# Mutating a nanobody against an alphaproteobacterial acylphosphatase

Target acylphosphatase: MITYKLHIYGKVQGVWYRKWFHDEAMRLNIHGYVKNSKNYNKVEAVIQGEIESINKIIKLSTIGPPNSSVIKITKILINDNIIYNDFEII

Starting nanobody: QVQLVESGGGLVQAGGSLRLSCAASGFTFSTASMYWYRQAPGKEREWVAAINSNGSLTEYADSVKGRFTISRDNAKNTVYLQMNSLKPEDTAVYYCYVFKRGSYWGQGTQVTVSA

The two are predicted to dock like this:
């Protein structure tokens, strides 16, 4: 069980990115959340799950849903002991 | 309506190759990222490969990287999966997938790799 914070930069708002991300997270049994940043070219996510599933969703996120264009993804390891039980769109 | 139709599956010996095709209709294919998934008997459906709208970026699951190649032909509204060096563990139903406000799946094509 590992937790990352993702910052996903690019054309990622207004293109159903959060809904797409949520659906992929649910398929991979990943918990956490995804939200639009106040910066309109960024989406933020917290992803918690098995390392194999985490690696898959990060790879998928570079492609994203139709009409999205991801420029950069950064990830930050989180060691705060918070346990997520669902995956939310905020 | 979105339609995805996979073809090209079959029985092949280990070490062999197959090329899958997915014909797409009912949406603007040239703006869509496209994906391949697979589902082996008794297992969950798993992601295999993804390609962005113009084909400039591709990604693969670790289990197939170096052996499988995703490509697309936007003039034919078709996405492909070239599968080389096939192993028995690649045996699965392979699905084409697109997201357009929701998830759309093809019917699947069976790939069986014999020892």
């Amino acid at each position: 069980m590992i937790t990352y914070k993702l910052h996903i930069y690019g054309k990622v708002q207004g293109v159903w990115y959060r809904k797409w991300f949520h659906d992929e997270a649910m398929r991979l049994n990943i918990h956490g959340y995804v939200k639009n940043s106040k910066n309109y070219n960024k989406v933020e996510a917290v992803i918690q799950g098995e390392i194999e599933s985490i690696n898959k969703i990060i790879k998928l996120s570079t492609i994203g849903p139709p009409n999205s264009s991801v420029i950069k993804i950064t990830k930050i390891l989180i060691n705060d002991n918070i346990i997520y039980n669902d995956f939310e769109i905020i | 309506q979105v339609q995805l139709v996979e073809s090209g599956g079959g029985l092949v010996q280990a070490g062999g190759s197959l090329r899958l095709s997915c014909a797409a209709s009912g949406f603007t294919f040239s703006t869509a990222s496209m994906y391949w998934y697979r589902q082996a008997p008794g297992k969950e459906r798993e992601w295999v490969a993804a390609i962005n709208s113009n084909g400039s970026l591709t990604e693969y699951a670790d289990s197939v990287k170096g052996r499988f190649t995703i490509s697309r032909d936007n003039a034919k509204n078709t996405v492909y999966l070239q599968m080389n060096s096939l192993k028995p563990e690649d045996t699965a139903v392979y699905y084409c997938y697109v997201f357009k406000r929701g998830s759309y799946w093809g019917q699947g094509t069976q790939v069986t790799v014999s020892a």

The site on the target combines helical residues (K19, W20, D23, E24, R27, K56, K59, L60, T62, I63) with loop residues (W16, G64, P65, P66, N67). It offers aromatic, aliphatic and proline surfaces alongside charged groups, and the nanobody meets it with all three CDR loops and part of its framework.

All structures and outcomes here are computed, so each change in binding is a prediction rather than a measurement. Numbering runs sequentially along each chain, and residues belong to the nanobody unless marked as the target's. Each variant is compared with the parent sequence, the best design so far.

## S to P at position 33

This CDR1 variant is predicted to bind more tightly and becomes the parent sequence. S33 hydrogen-bonds to the backbone of target G64, whereas P33 rests against target I63, P65 and P66. A compact, rigid ring on this nonpolar patch seems worth more than the lost bond.

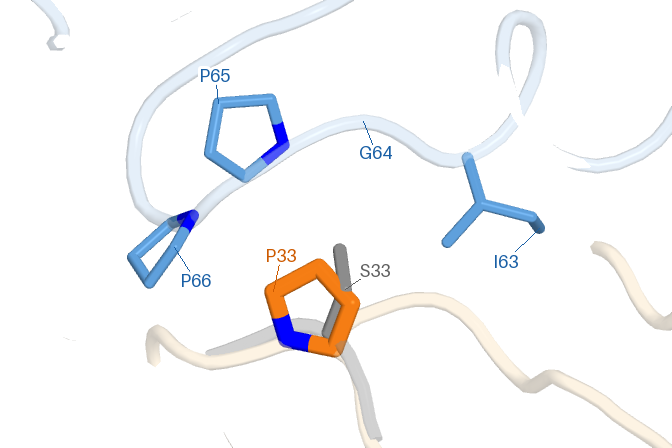
S to P at position 33, with the old side chain gray, the new one orange, and target I63, G64, P65 and P66 blue. Here and below, any dashes link polar atoms that lie close in one sampled model; the description keeps to bonds found in a majority of the models.

## Y to W at position 35

Predicted binding is far weaker. In CDR1, Y35 touches target L60 and I63 and hydrogen-bonds to target W20 and the G64 backbone. The variant cannot be placed reliably; the larger ring, lacking a hydroxyl, may fit this space poorly.

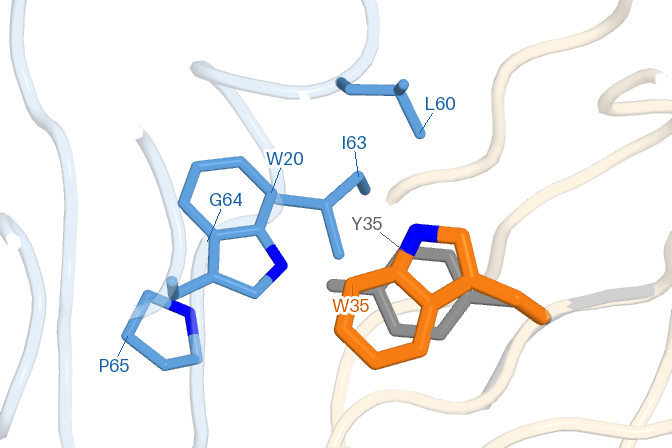
Y to W at position 35, overlaid on the parent pose with target W20, L60, I63 and G64.

## R to I at position 101

With this CDR3 mutation, the nanobody is predicted to bind much more weakly. R101 lies against target W16, while the variant has no dependable pose. A short, branched side chain may be a poor substitute for a long, charged one.

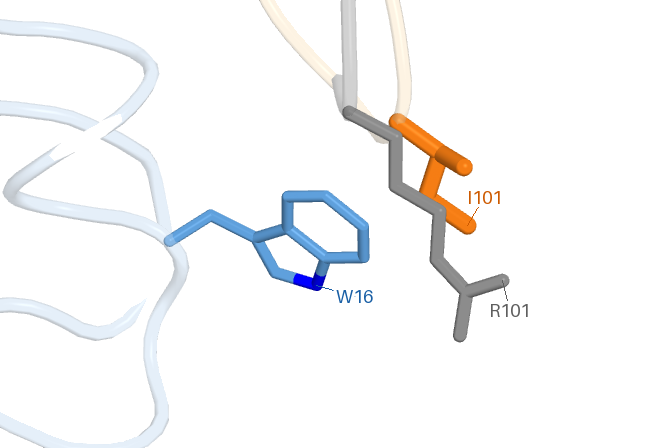
R to I at position 101, overlaid on the parent pose with target W16.

## Y to S at position 35 and F to V at position 99

Together these mutations greatly weaken predicted binding. They remove both the Y35 ring and the CDR3 ring of F99, which contacts target W16, K19, W20 and P65. Lost packing is a plausible cause, but the pose is uncertain and the two effects cannot be separated.

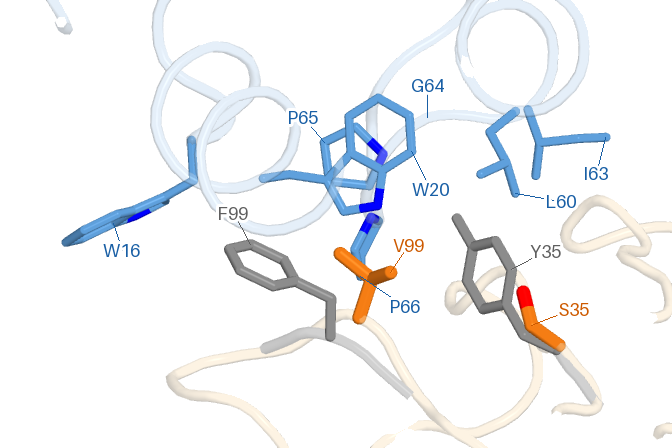
Y to S at position 35 and F to V at position 99, overlaid on the parent pose near target W16, W20, L60 and I63.

## R to E at position 101

Predicted binding is essentially unchanged, and the parent sequence stays. E101 still touches target W16, although A50 loses contact with target I63. Tolerance of a charge reversal suggests that positive charge is unnecessary here.

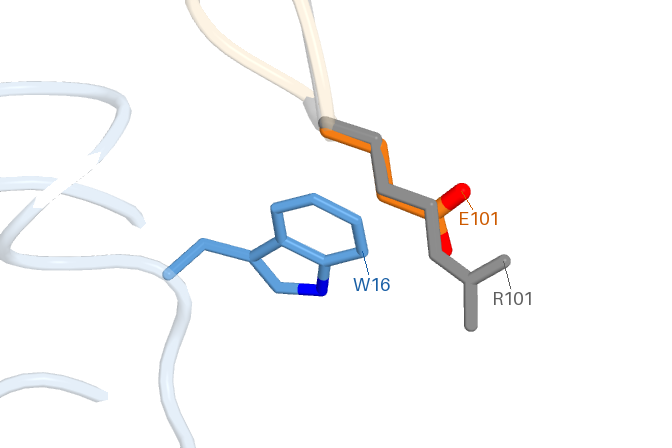
R to E at position 101, beside target W16.

## R to W at position 101

The variant is predicted to bind far more weakly. Tryptophan could in principle stack on target W16 in place of arginine, but no reliable pose emerges. As with isoleucine, trading a flexible, charged side chain for a hydrophobic one appears costly.

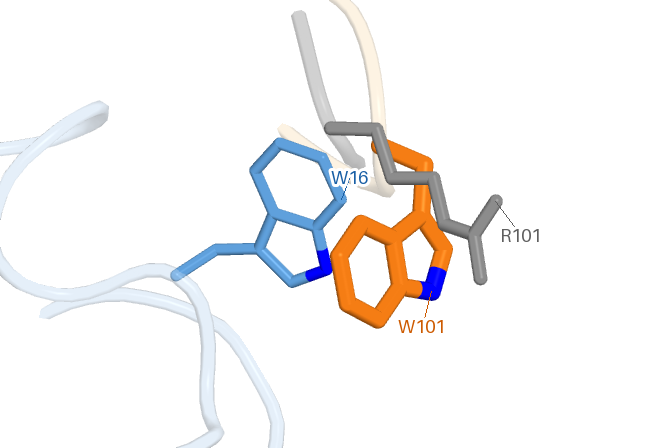
R to W at position 101, overlaid on the parent pose with target W16.

## F to W at position 99

This variant is predicted to bind far more tightly and is carried forward. W99 keeps the contacts with target W16, K19, W20 and P65, adds target P66 and D23, and hydrogen-bonds to the latter. Framework Y37 also gains a hydrogen bond to target R27. The indole probably helps by supplying both a broader surface and an NH donor.

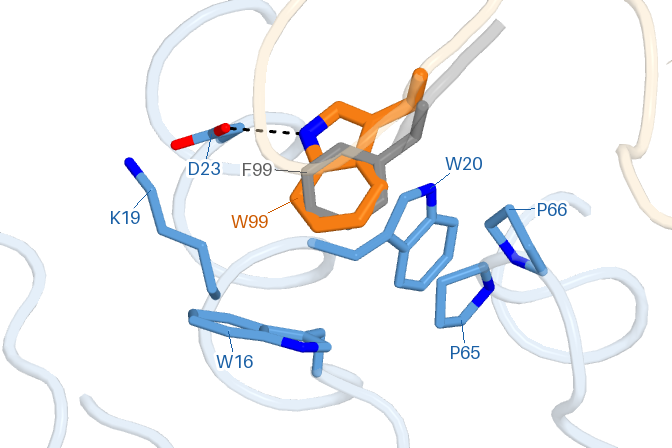
F to W at position 99, among target W16, K19, W20, D23, P65 and P66.

## R to K at position 101

Lysine leaves predicted binding about level, so R101 is retained. Both residues lie against target W16, consistent with a position that accepts flexible, charged side chains.

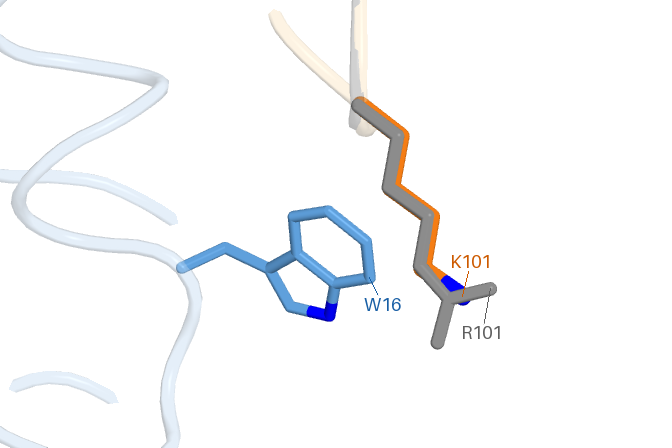
R to K at position 101, beside target W16.

## N to F at position 52 and R to W at position 101

The double variant is predicted to bind much more weakly. In the parent sequence, N52 of CDR2 grazes target I63 and R101 meets target W16; the new contacts are uncertain. W101 alone is harmful in the earlier background, so this result says little about F52.

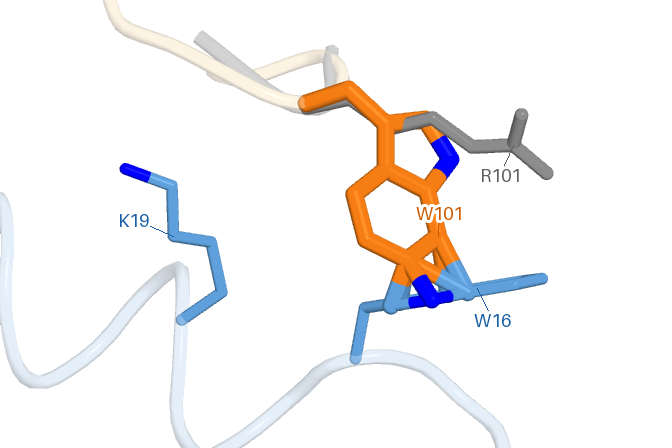
R to W at position 101, near target W16 and K19.

## P to N at position 33

Predicted binding weakens sharply. N33 touches target I63 and hydrogen-bonds to the backbone of target I63 and G64, but gives up target P65 and P66. Again, polar bonds seem not to repay the loss of proline's fit.

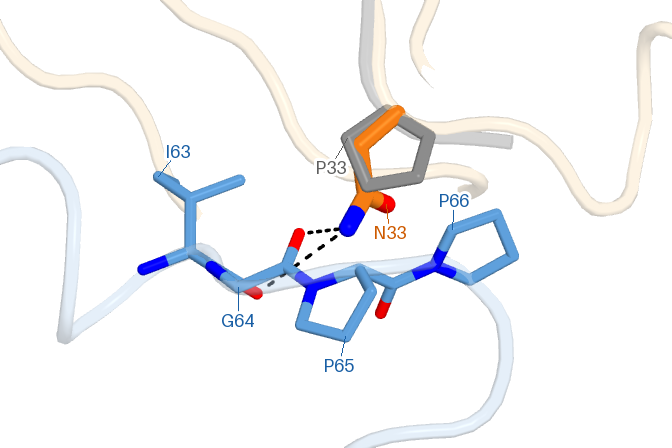
P to N at position 33, with target I63, G64, P65 and P66.

## P to S at position 33 and E to Q at position 59

This combination is predicted to bind more weakly. S33 only brushes target I63 and G64, and Y37 loses its bond to target R27. In CDR2, Q59 keeps the contacts with target K59 and I63 and adds a hydrogen bond to target T62. Losing proline's packing is the likely cost, given the first variant, but Q59 is not tested alone.

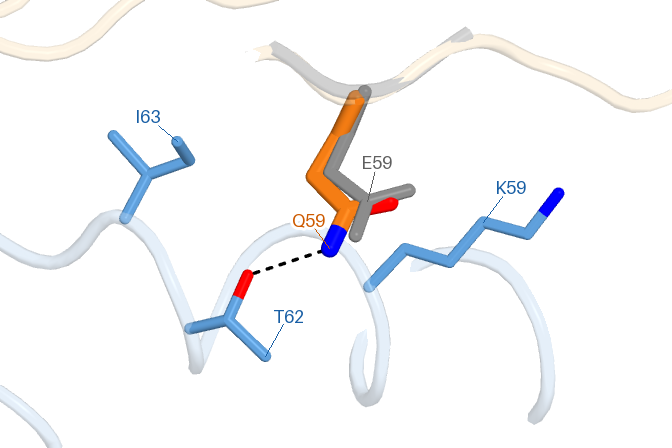
E to Q at position 59, with target K59, T62 and I63.

## S to I at position 103

Much weaker binding is predicted for this CDR3 mutation. The hydrogen bond from S103 to target R27 gives way to simple packing, and Y97 loses its own bond to that arginine. Its charged group apparently needs polar partners.

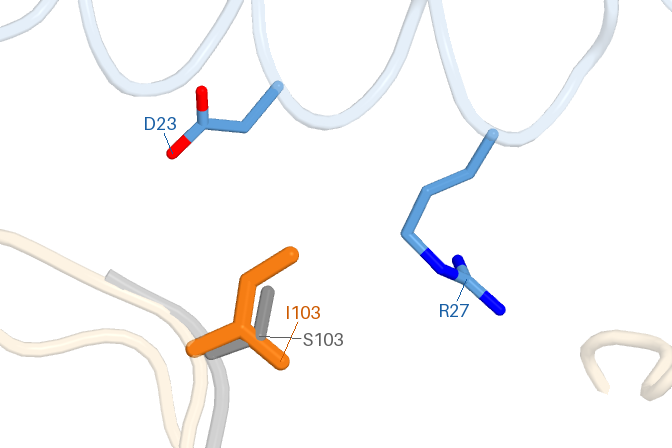
S to I at position 103, near target D23 and R27.

## R to F at position 101

The nanobody is predicted to bind far more weakly. F101 touches target W16 as arginine does, so contacts alone do not explain the drop, although it matches the other hydrophobic replacements.

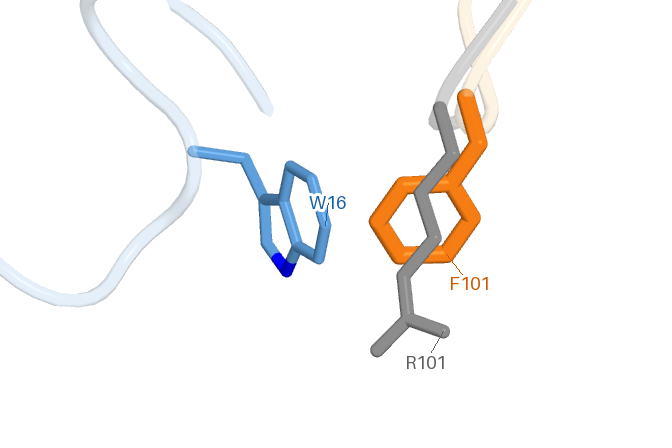
R to F at position 101, beside target W16.

## P to L at position 33

Leucine brings a large loss in predicted binding. It keeps target I63 and reaches target W20, but leaves target P65 and P66. Y35 replaces Y37 as the hydrogen-bond partner of target E24, and L57 loses target T62 and I63. The bulkier residue seems to shift the interface, so nonpolar character alone is not enough.

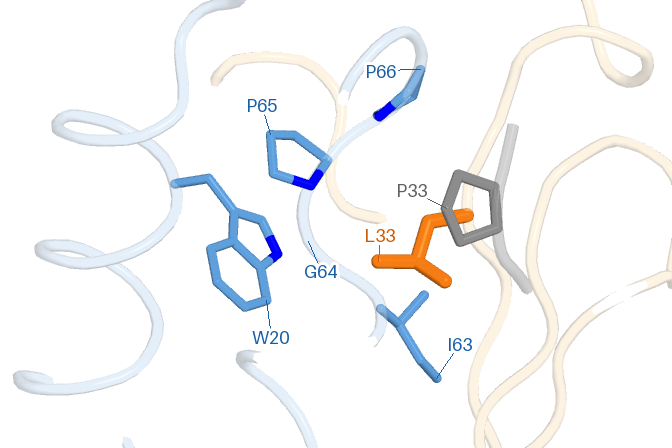
P to L at position 33, with target W20, I63, P65 and P66.

## R to Y at position 101

This variant is predicted to bind much more weakly. Contact with target W16 persists, while Y37 loses its hydrogen bond to target R27. A hydroxyl does not appear to make an aromatic ring acceptable here.

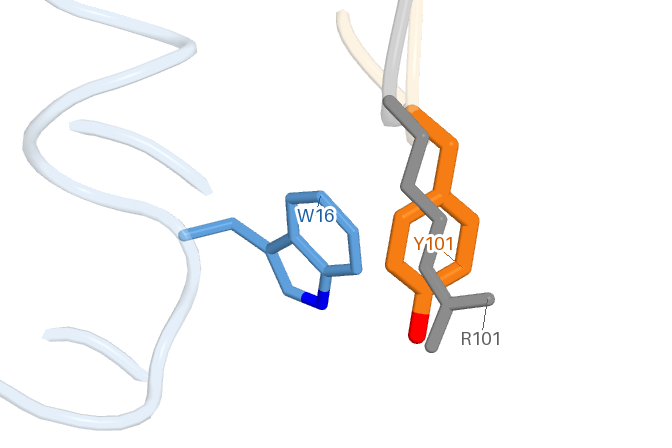
R to Y at position 101, beside target W16.

## N to F at position 52

On its own, this mutation makes predicted binding far weaker. F52 sits against target I63, which N52 only grazes. The fuller contact offers no explanation for the loss.

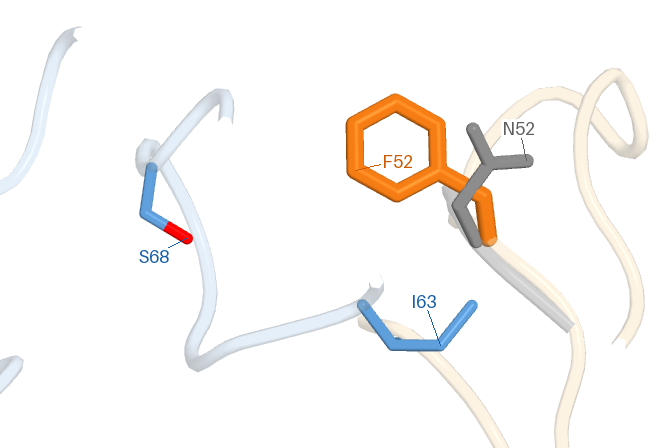
N to F at position 52, near target I63 and S68.

## N to L at position 52

Predicted binding falls steeply. Without a trustworthy pose, the fate of the light contact with target I63 is unknown. Taken with phenylalanine, the result suggests that this position prefers a small, polar residue.

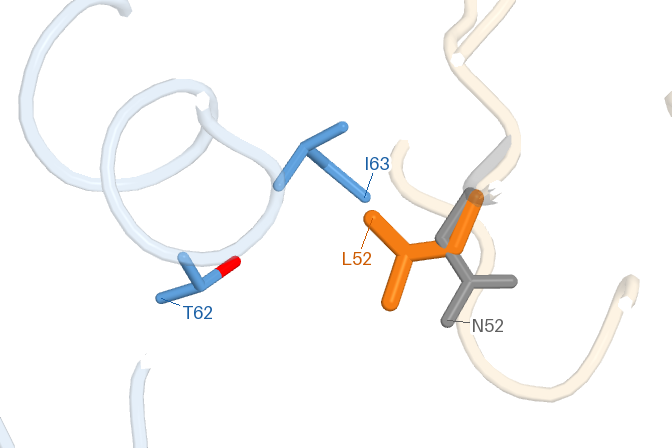
N to L at position 52, overlaid on the parent pose with target T62 and I63.

## Y to M at position 35

With methionine, the nanobody is predicted to bind far more weakly. Y35 rests on target L60, whereas M35 meets target W16, implying a different binding arrangement. Tyrosine may help hold the nanobody in register.

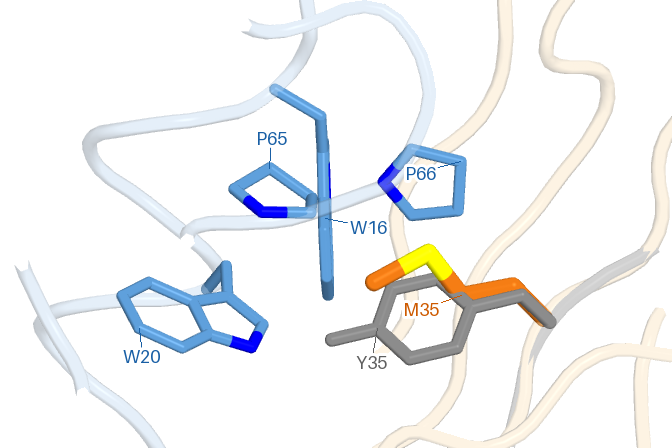
Y to M at position 35, with the parent overlaid on the new pose near target W16, W20, P65 and P66.

## T to S at position 31 and A to F at position 32

This CDR1 variant is predicted to bind more tightly, and both mutations are kept. S31, like T31, only skims target P66 and N67, while F32 turns alanine's marginal contact with target P66 into real packing. Aromatic rings often pair well with proline, which may explain the gain, but neither mutation is isolated.

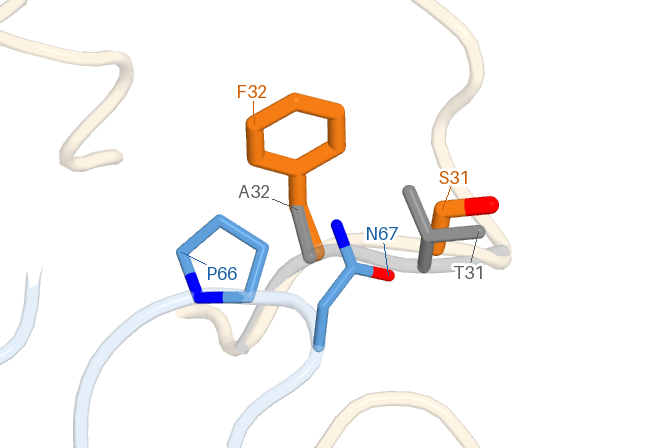
T to S at position 31 and A to F at position 32, with target P66 and N67.

## The final design and what the target wants

Best design overall: QVQLVESGGGLVQAGGSLRLSCAASGFTFSSFPMYWYRQAPGKEREWVAAINSNGSLTEYADSVKGRFTISRDNAKNTVYLQMNSLKPEDTAVYYCYVWKRGSYWGQGTQVTVSA

It carries S31, F32, P33 and W99, has a confidently modelled interface, and is predicted to bind far more tightly than the starting nanobody.

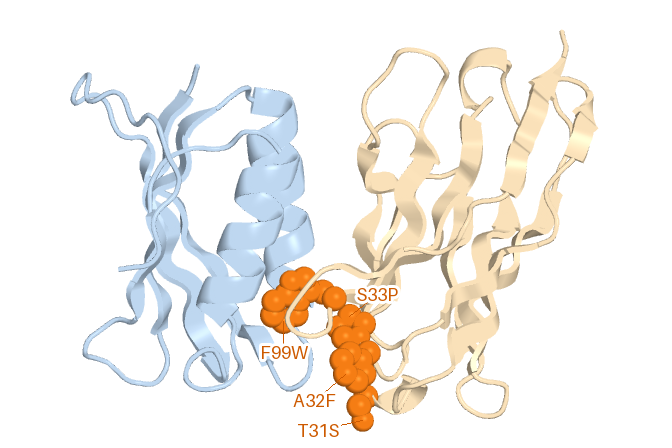
The final complex, with the target pale blue, the nanobody pale orange and the mutated side chains as orange spheres.

The predictions favor well-fitted rings around target P65 and P66. That means proline at position 33, tryptophan at position 99, where it also reaches target W20 and bonds to target D23, and phenylalanine at position 32, tested only alongside S31. Position 35 favors tyrosine, against target L60 and the G64 backbone, over tryptophan or methionine.

Around this core, they favor polar partners for the target's charges, notably S103 and Y97 for target R27. The final model also pairs Y37 with target E24, E46 with target K56 and D62 with target K59, and lays W47 across target K56, K59 and L60, though no variant tests these positions.

Position 101 does best in the predictions with a flexible, charged side chain of either sign. The changes to avoid are hydrophobic or aromatic replacements at positions 52 and 101, isoleucine at position 103, and giving up P33 for hydrogen bonds or greater bulk.